# Nanobody mutations at a helical site on a phage coil containing protein

A tyrosine is the most distinctive residue of this site, an aromatic ring on a helical surface otherwise rich in charged and small polar side chains. The target is a coil containing protein from an unclassified member of the Caudoviricetes, and the sequence may represent just one domain. The binder is a nanobody of 115 residues.

Target sequence: MAETYKPTSAMASAARRAKKMRDSQPPSNQGMTATGLARMNQLINREPLSLSVVKRMYSFFSRHEVDKKSSSWKKGNSKGEQGWLGWGGDAGYSWSRAIVNRENRAKN

Starting nanobody: QVQLQESGGGLVQPGGSLRLSCAASGSISSIQLMGWYRQPPGKQREWVATIVIIDFIEYADSVKGRFAISRDNAKNTVYLQMNDLKPEDTAVYYCNAKTESGSSWGQGTQVTVSS

Modelled complex:
């Protein structure tokens, strides 16, 4: 049986914030792809996630971490912020990193 | 502390190929994820490819089917094989490694695609 990982309440809260933020924006400033929206809904519902999804989350946070330092990010309601929160925010990053680190050590 | 050194950049004609290397040294056992980024002239740095060490690989849409990331564990080196190169692939390419304590960047290697 493949192990699954249940998102935390903090991650669900971040995803709900992302939904509110995105819904408040005109279509031209609504972020997230279809995959991102599906992830957000999974997190809102705290659906158990596969290790493959957790790895994808870690990859997402790692590549988008650079964007957090930009001035456009800090102006609020950006597509970048919507995506970051939609995937679980800082809580999601810490959670996915910890799981990947633990699984890597278990294989070694 | 992880140190990264890129190599393999150069001048190539459209349709050509290059293989970039990123050699890691130092606290390499702490590396959990490595990625390639590129900065085209006059543009912001953009993501190209990621490898999560426990067998997960992801690419930017613009390079899927043309670029391949791989790892040689014996050499502590990550590669980016770039095929069917186009002028829009012209950029400085950077390697990045993520650990629990932060990230490390290489110095960058120039790739120029022009006739």
């Amino acid at each position: 049986m493949a192990e699954t990982y249940k998102p935390t309440s903090a991650m669900a809260s971040a995803a709900r914030r992302a939904k509110k933020m995105r819904d408040s924006q005109p279509p031209s400033n609504q972020g997230m792809t279809a995959t991102g929206l599906a992830r957000m809904n999974q997190l809102i519902n705290r659906e158990p996630l596969s290790l493959s999804v957790v790895k994808r989350m870690y990859s997402f946070f790692s590549r988008h971490e650079v964007d957090k330092k930009s001035s456009s990010w800090k102006k609020g309601n950006s597509k970048g912020e919507q995506g970051w929160l939609g995937w679980g925010g800082d809580a999601g990053y810490s959670w996915s990193r910890a799981i990947v680190n633990r699984e890597n050590r278990a294989k070694n | 502390q992880v140190q990264l050194q890129e190599s393999g950049g150069g001048l190539v004609q459209p349709g050509g190929s290059l293989r970039l290397s990123c050699a890691a040294s130092g606290s390499i056992s702490s590396i959990q994820l490595m990625g390639w980024y590129r900065q085209p002239p006059g543009k912001q740095r953009e993501w190209v490819a990621t490898i999560v060490i426990i067998d997960f690989i992801e690419y930017a849409d613009s390079v899927k089917g043309r670029f391949a990331i791989s790892r040689d564990n014996a050499k502590n080196t990550v590669y980016l094989q770039m095929n069917d190169l186009k002028p829009e692939d012209t950029a400085v390419y950077y390697c990045n490694a993520k650990t629990e304590s932060g990230s490390s960047w290489g110095q960058g290697t120039q790739v120029t695609v022009s006739s």

All structures and outcomes here come from computational prediction, so real binding may differ. Numbering runs sequentially along each chain and follows no antibody scheme. Each round mutates the running best and is compared with it.

In the starting model, the binder's CDR1 residues Gln32 and Leu33 lie against that tyrosine, target Tyr58. CDR2 faces target Lys55, Arg56 and Ser59, while CDR3 reaches target Ser62, Glu65, Asn101 and Arg105. The binder's framework adds packing against target Arg63 and Val66.

## The charged residues around Ser59 and Ser62

Round 1 combines F56Y in CDR2 with K98Y in CDR3 and is predicted to weaken binding. Binder Phe56 originally packs against target Lys55 and Arg56, while binder Lys98 rests on Ser62 and forms a salt bridge with Glu65. The mutant cannot be placed reliably, so its contacts are unknown. Tyrosine lacks the charge for that bridge, which is a plausible cost, although the hydroxyl added at position 56 may also matter.

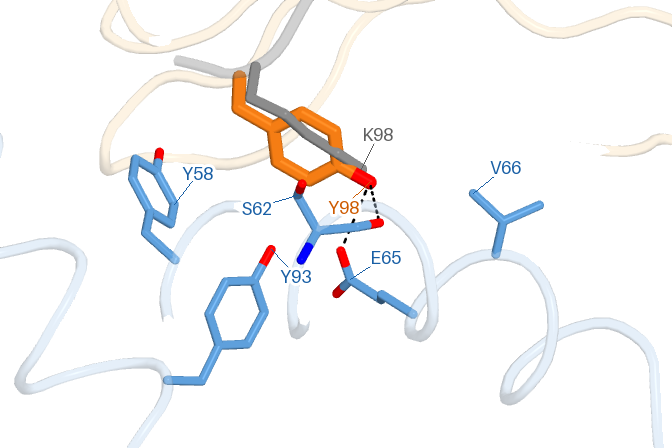
The K98Y site with target Tyr58, Ser62, Glu65, Val66 and Tyr93, showing the old side chain in gray, the new one in orange and target residues in blue. The close-ups each come from a single predicted structure, whose polar contacts are dashed; a bond that most other predictions lack is treated as absent in the text.

In round 2, Q32R with E58Q gives a poorer predicted binder. Binder Gln32 starts against target Tyr58 and Asn101, and binder Glu58 in CDR2 makes a salt bridge with Arg56 and a hydrogen bond to Ser59. Again, no dependable binding mode emerges. Both mutations make the binder more positive against an already basic surface, so either could be responsible.

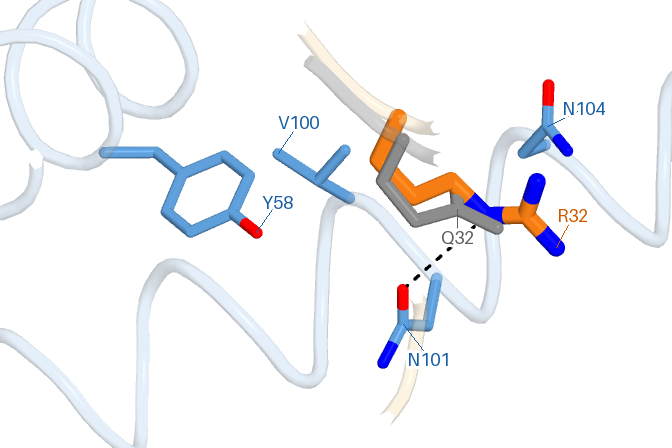
Q32R shown with target Tyr58, Val100, Asn101 and Asn104.

Round 3 makes E58A alone, and the result is expected to be a weaker binder. Alanine can provide neither the salt bridge to target Arg56 nor the hydrogen bond to Ser59, and the position of the nanobody becomes uncertain. This single mutation suggests that the glutamate helps anchor the complex. The starting design remains the running best.

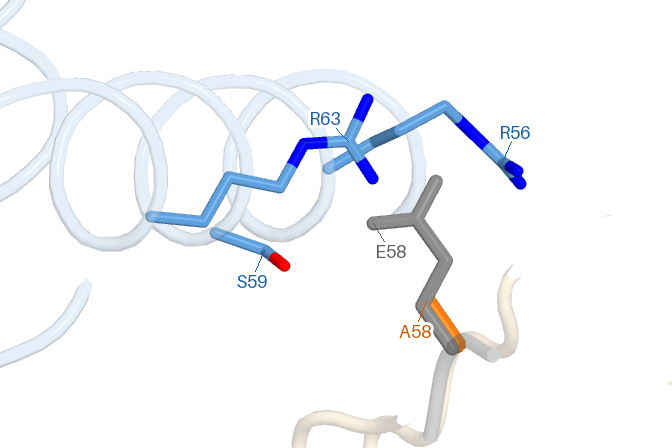
E58A shown with target Arg56, Ser59 and Arg63.

## The patch from Val100 to Asn104

Round 4 pairs M34T in CDR1 with I53Y in CDR2 and is predicted to strengthen binding. Binder Ile53 only grazes target Asn104, whereas Tyr53 packs against Val100 and Asn104 and hydrogen bonds to Asn101. Its neighbor Ile54 gives up contact with Val100 and Asn104, along with a backbone hydrogen bond to target Lys55, while binder Glu58 gains packing on Arg56.

The tyrosine's reach may suit this partly polar patch. Position 34 has no lasting target contact as either residue, but an indirect contribution cannot be excluded. Both mutations are carried forward.

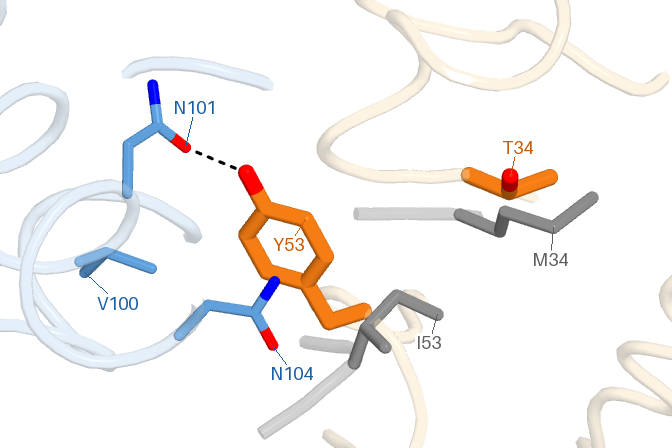
I53Y and M34T shown with target Val100, Asn101 and Asn104.

Round 5 introduces S30G and Q32L, both in CDR1, and scores above the running best. Binder Gln32, which by now hydrogen bonds to target Tyr58, gives way to a leucine that keeps the packing on Tyr58 and Asn101 and extends it to Asn104. Binder Val52 gains contact with target Ser59 and Val100, and Tyr53 shifts from Val100 toward Lys107. Binder Tyr37 leaves target Val66, and Glu58 loses its extra packing on Arg56.

Nonpolar packing beside the target's ring may be worth more than the lost hydrogen bond. Gly30, like the serine before it, makes no steady contact, though it could alter the loop's shape. The pair is kept.

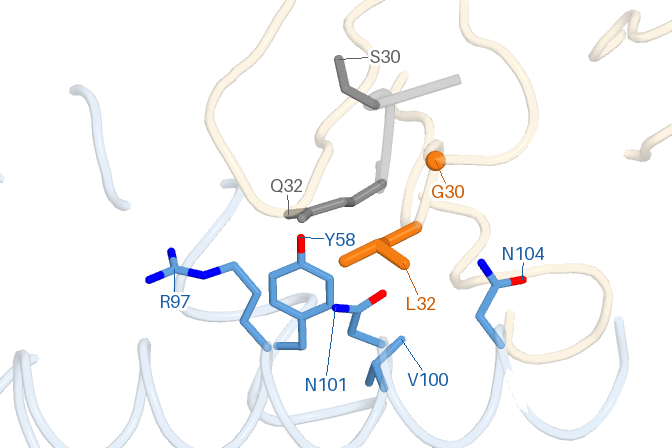
Q32L and S30G shown with target Tyr58, Arg97, Val100, Asn101 and Asn104.

## The surface around Tyr58

With L33F in CDR1 and V52Y in CDR2, round 6 is a much poorer predicted binder. In the running best, binder Leu33 sits against target Tyr58 and Ser62, and binder Val52 against Lys55, Ser59 and Val100. The mutant yields no trustworthy placement. Two aromatic rings may be too bulky for this closely packed region, but their effects cannot be separated.

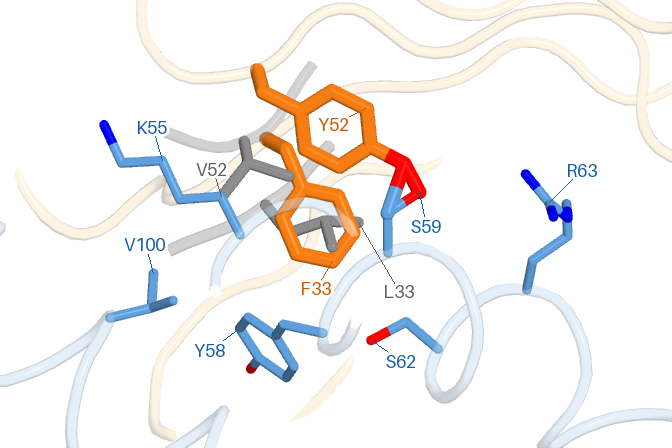
V52Y and L33F shown with target Lys55, Tyr58, Ser59, Ser62, Arg63 and Val100.

Round 7 brings L33K together with T99Y in CDR3 and is predicted to weaken binding sharply. The model again fails to settle on a binding mode. Lysine would put a charge where binder Leu33 covers target Tyr58 and Ser62, and tyrosine adds bulk where binder Thr99 only brushes Tyr58 and Arg97. Either might disturb the fit.

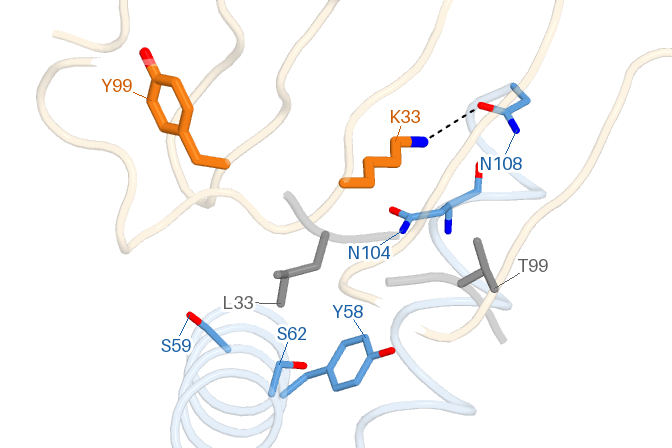
L33K and T99Y shown with target Tyr58, Ser59, Ser62, Asn104 and Asn108.

The mutations of round 8, L32G and E58Q, score far below the running best. Gly32 makes a backbone hydrogen bond to target Asn101 but loses the leucine's packing on Tyr58, Asn101 and Asn104. Binder Glu58, which at this stage forms salt bridges with both Arg56 and Arg63, becomes a glutamine that only hydrogen bonds to Ser59 and Arg63. Binder Glu100 also loses its hydrogen bond to target Asn101. The new hydrogen bonds seem unable to make up for the combined loss of packing and charge pairing.

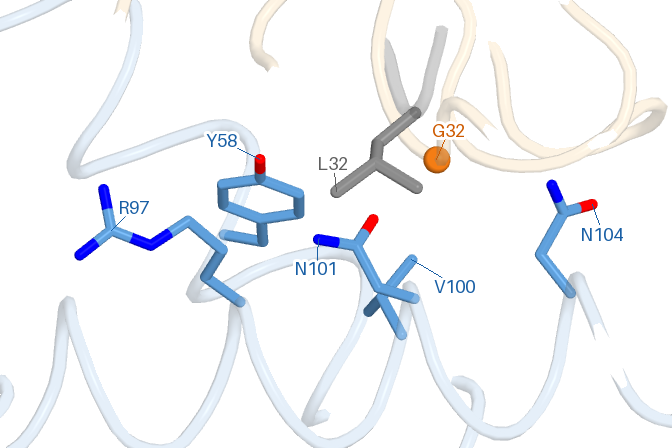
L32G shown with target Tyr58, Arg97, Val100, Asn101 and Asn104.

Round 9 tests L33M alone, which is expected to give a weaker binder. Methionine keeps the leucine's contacts with target Tyr58 and Ser62 and also reaches Ser59, which binder Val52 no longer touches. These similar contacts do not clearly explain the result. The compact, less flexible leucine may simply fit better.

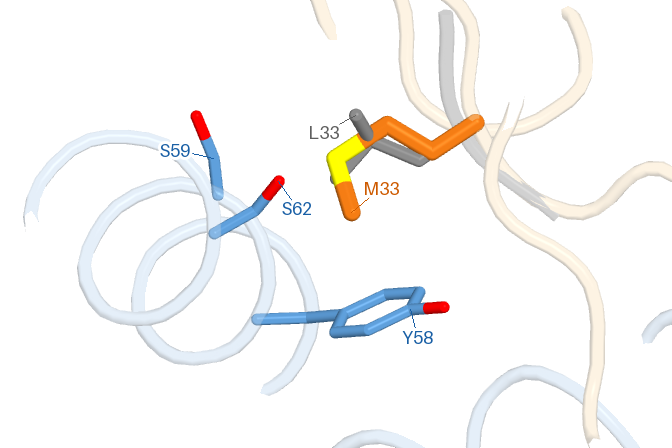
L33M shown with target Tyr58, Ser59 and Ser62.

In round 10, L32T and E58H are predicted to weaken binding substantially. Thr32 hydrogen bonds to target Tyr58 and Asn101 and packs on Val100, Asn101 and Asn104, but lacks the leucine's packing on the ring. Binder His58 makes only marginal contact with Ser59 and Arg63, and the salt bridges disappear.

Elsewhere, binder Tyr37 and Trp105 gain contact with target Val66, Tyr53 moves from Lys107 to Val100, and Val52 leaves Ser59 and Val100. Losing the glutamate is a likely cost, given round 3, but the threonine may share responsibility.

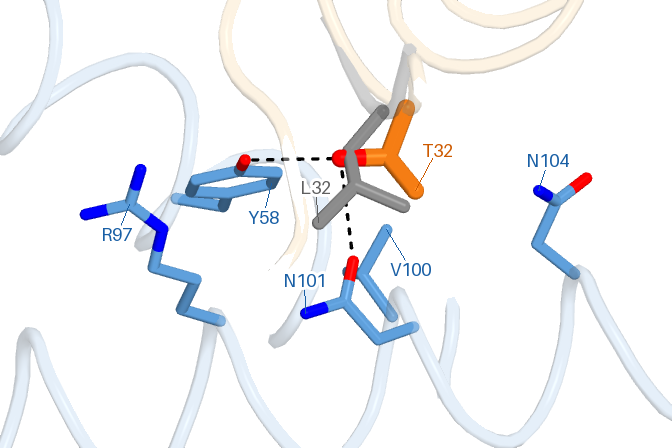
L32T shown with target Tyr58, Arg97, Val100, Asn101 and Asn104.

## Lys55 and its neighbors

Round 11 changes CDR2 with Y53W and F56M, producing a poorer predicted binder. Trp53 retains packing on target Asn104 and adds a hydrogen bond to it, but loses the tyrosine's contact with Lys107. Met56 meets target Lys55 and Arg56, as the phenylalanine does. Binder Val52 loses Ser59 and Val100, perhaps because the larger ring displaces the loop, although the methionine could also contribute.

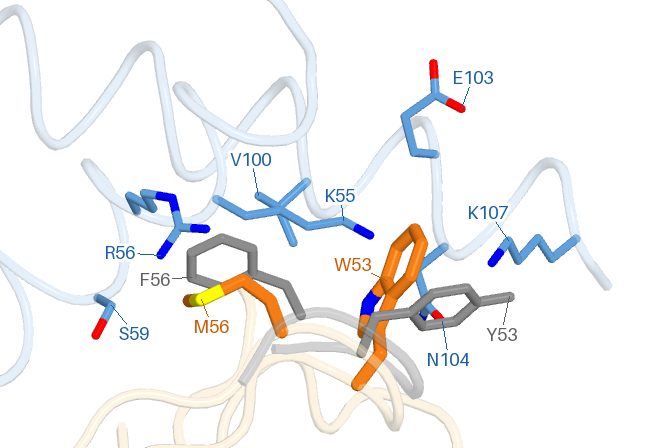
Y53W and F56M shown with target Lys55, Arg56, Ser59, Val100, Glu103, Asn104 and Lys107.

Round 12, L33N with D55Q in CDR2, scores below the running best. Asn33 stays against target Tyr58 and replaces the leucine's packing on Ser62 with a hydrogen bond. Binder Asp55 forms a salt bridge with target Lys55, whereas the neutral Gln55 hardly reaches it.

CDR2 also rearranges. Binder Ile54 gains packing and a backbone hydrogen bond with target Lys55, Val52 trades Lys55 for Tyr58, and Tyr53 leaves Asn104 and Lys107. The missing charge pair and the more polar residue at position 33 are both plausible costs.

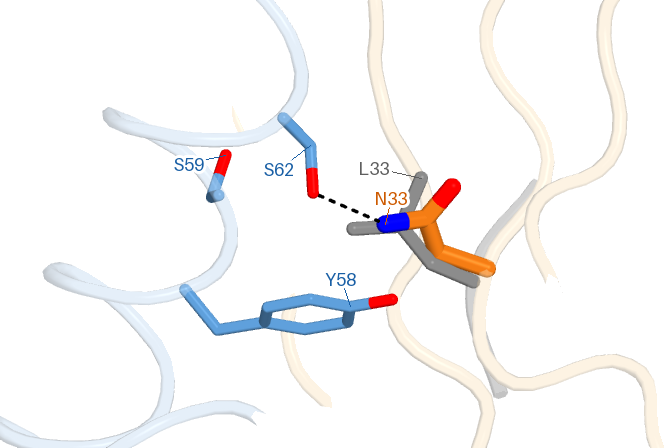
L33N shown with target Tyr58, Ser59 and Ser62.

## The helix from Arg97 to Lys107

In round 13, E100F in CDR3 leaves predicted binding about the same. Binder Glu100 packs on and hydrogen bonds to target Asn101. Phenylalanine gives up the hydrogen bond but spreads across target Arg97, Ala98 and Asn101. The broader packing appears to offset the lost polar contact, and the running best keeps its glutamate.

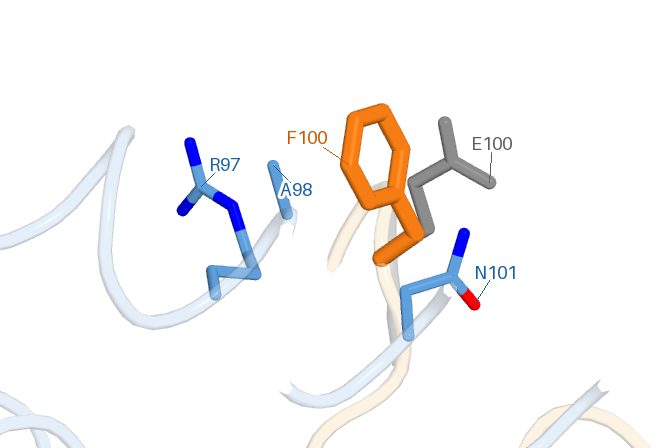
E100F shown with target Arg97, Ala98 and Asn101.

Round 14 combines Y53H and K98T and is expected to yield a weaker binder. His53 preserves the tyrosine's contacts with target Asn104 and Lys107. Binder Thr98, however, only skims Tyr58 and Ser62, without the lysine's packing on Ser62 or its salt bridge to Glu65. The contacts point toward position 98, consistent with round 1, though neither round isolates it.

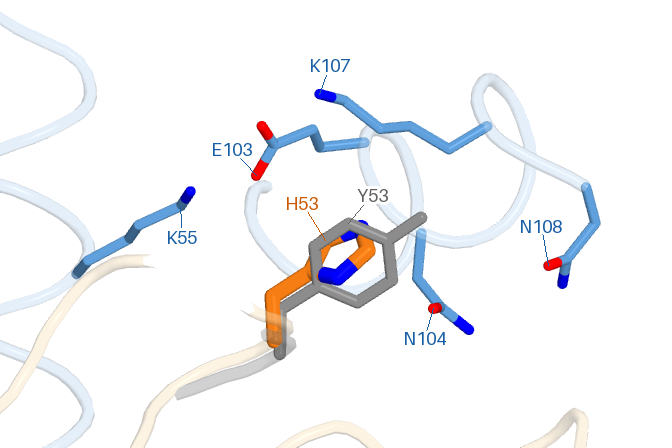
Y53H shown with target Lys55, Glu103, Asn104, Lys107 and Asn108.

Round 15 makes the single mutation Y53L, giving a better predicted binder. Where the tyrosine lies against target Asn104 and Lys107, leucine packs on Val100, Glu103 and Asn104. Binder Leu32 also gains contact with Val100, while Val52 loses Ser59.

A small nonpolar cluster around target Val100 may explain the gain. Shape probably matters too, since the equally nonpolar isoleucine barely engages this helix in the starting design. Leu53 joins the running best.

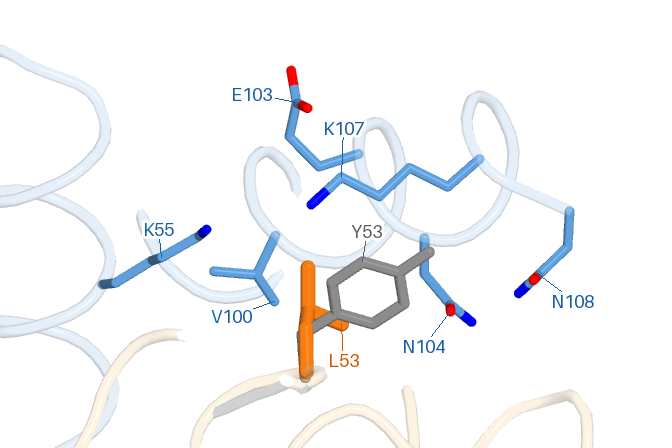
Y53L shown with target Lys55, Val100, Glu103, Asn104, Lys107 and Asn108.

In round 16, E100F with G102S in CDR3 scores about level with the running best. Binder Phe100 again covers target Arg97, Ala98 and Asn101, this time at the expense of a salt bridge to Arg105 as well as the hydrogen bond to Asn101. Position 102 has no consistent target contact before or after, and binder Tyr37 gains packing on Arg63. The exchange again appears balanced, and neither mutation is kept.

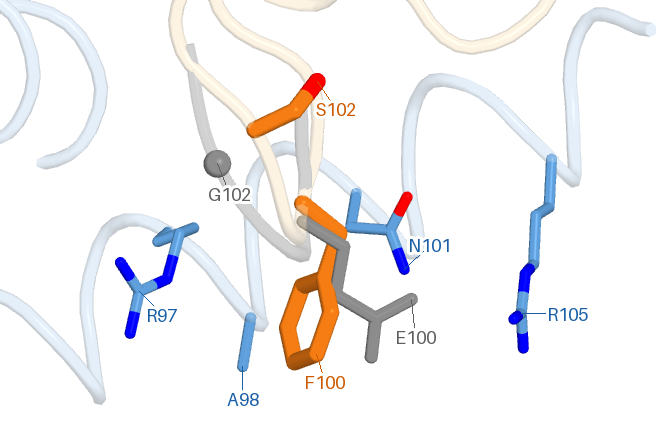
E100F and G102S shown with target Arg97, Ala98, Asn101 and Arg105.

## The whole interface

The best design overall is that of round 15, carrying S30G, Q32L, M34T and I53L. It is a far better predicted binder than the starting nanobody, and its interface is modelled with confidence.

Final nanobody: QVQLQESGGGLVQPGGSLRLSCAASGSISGILLTGWYRQPPGKQREWVATIVLIDFIEYADSVKGRFAISRDNAKNTVYLQMNDLKPEDTAVYYCNAKTESGSSWGQGTQVTVSS

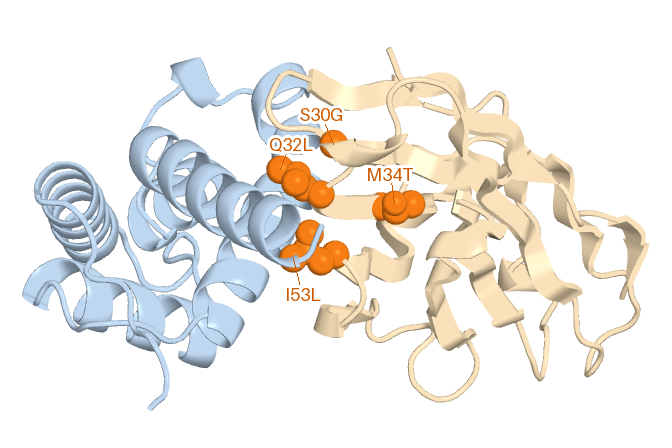
The final complex, with the target in pale blue, the binder in pale orange and side chains that differ from the start as orange spheres.

The predictions favor compact nonpolar side chains over the target's Tyr58, Val100 and Asn104. Binder Leu32, Leu33, Val52 and Leu53 supply them, with single mutations supporting leucine over methionine at position 33 and over tyrosine at position 53. Binder Phe56 and Trp47 add aromatic packing against the target's basic side chains, and the backbone of Ser29 hydrogen bonds to target Asn104.

Around this core, the predictions favor complementary charges. The clearest case is binder Glu58, which pairs with target Arg56 and Arg63 and hydrogen bonds to Ser59. On evidence from paired mutations only, they also favor Asp55 facing target Lys55 and Lys107, and Lys98 facing target Glu65. Binder position 100 accepts glutamate or phenylalanine about equally.

The changes to avoid, according to these predictions, are removing the charge at binder position 58, 55 or 98, crowding positions 33 and 52 with aromatic rings, and replacing Leu32 or Leu33 with polar, charged or very small residues, although most of these were tested only alongside another mutation.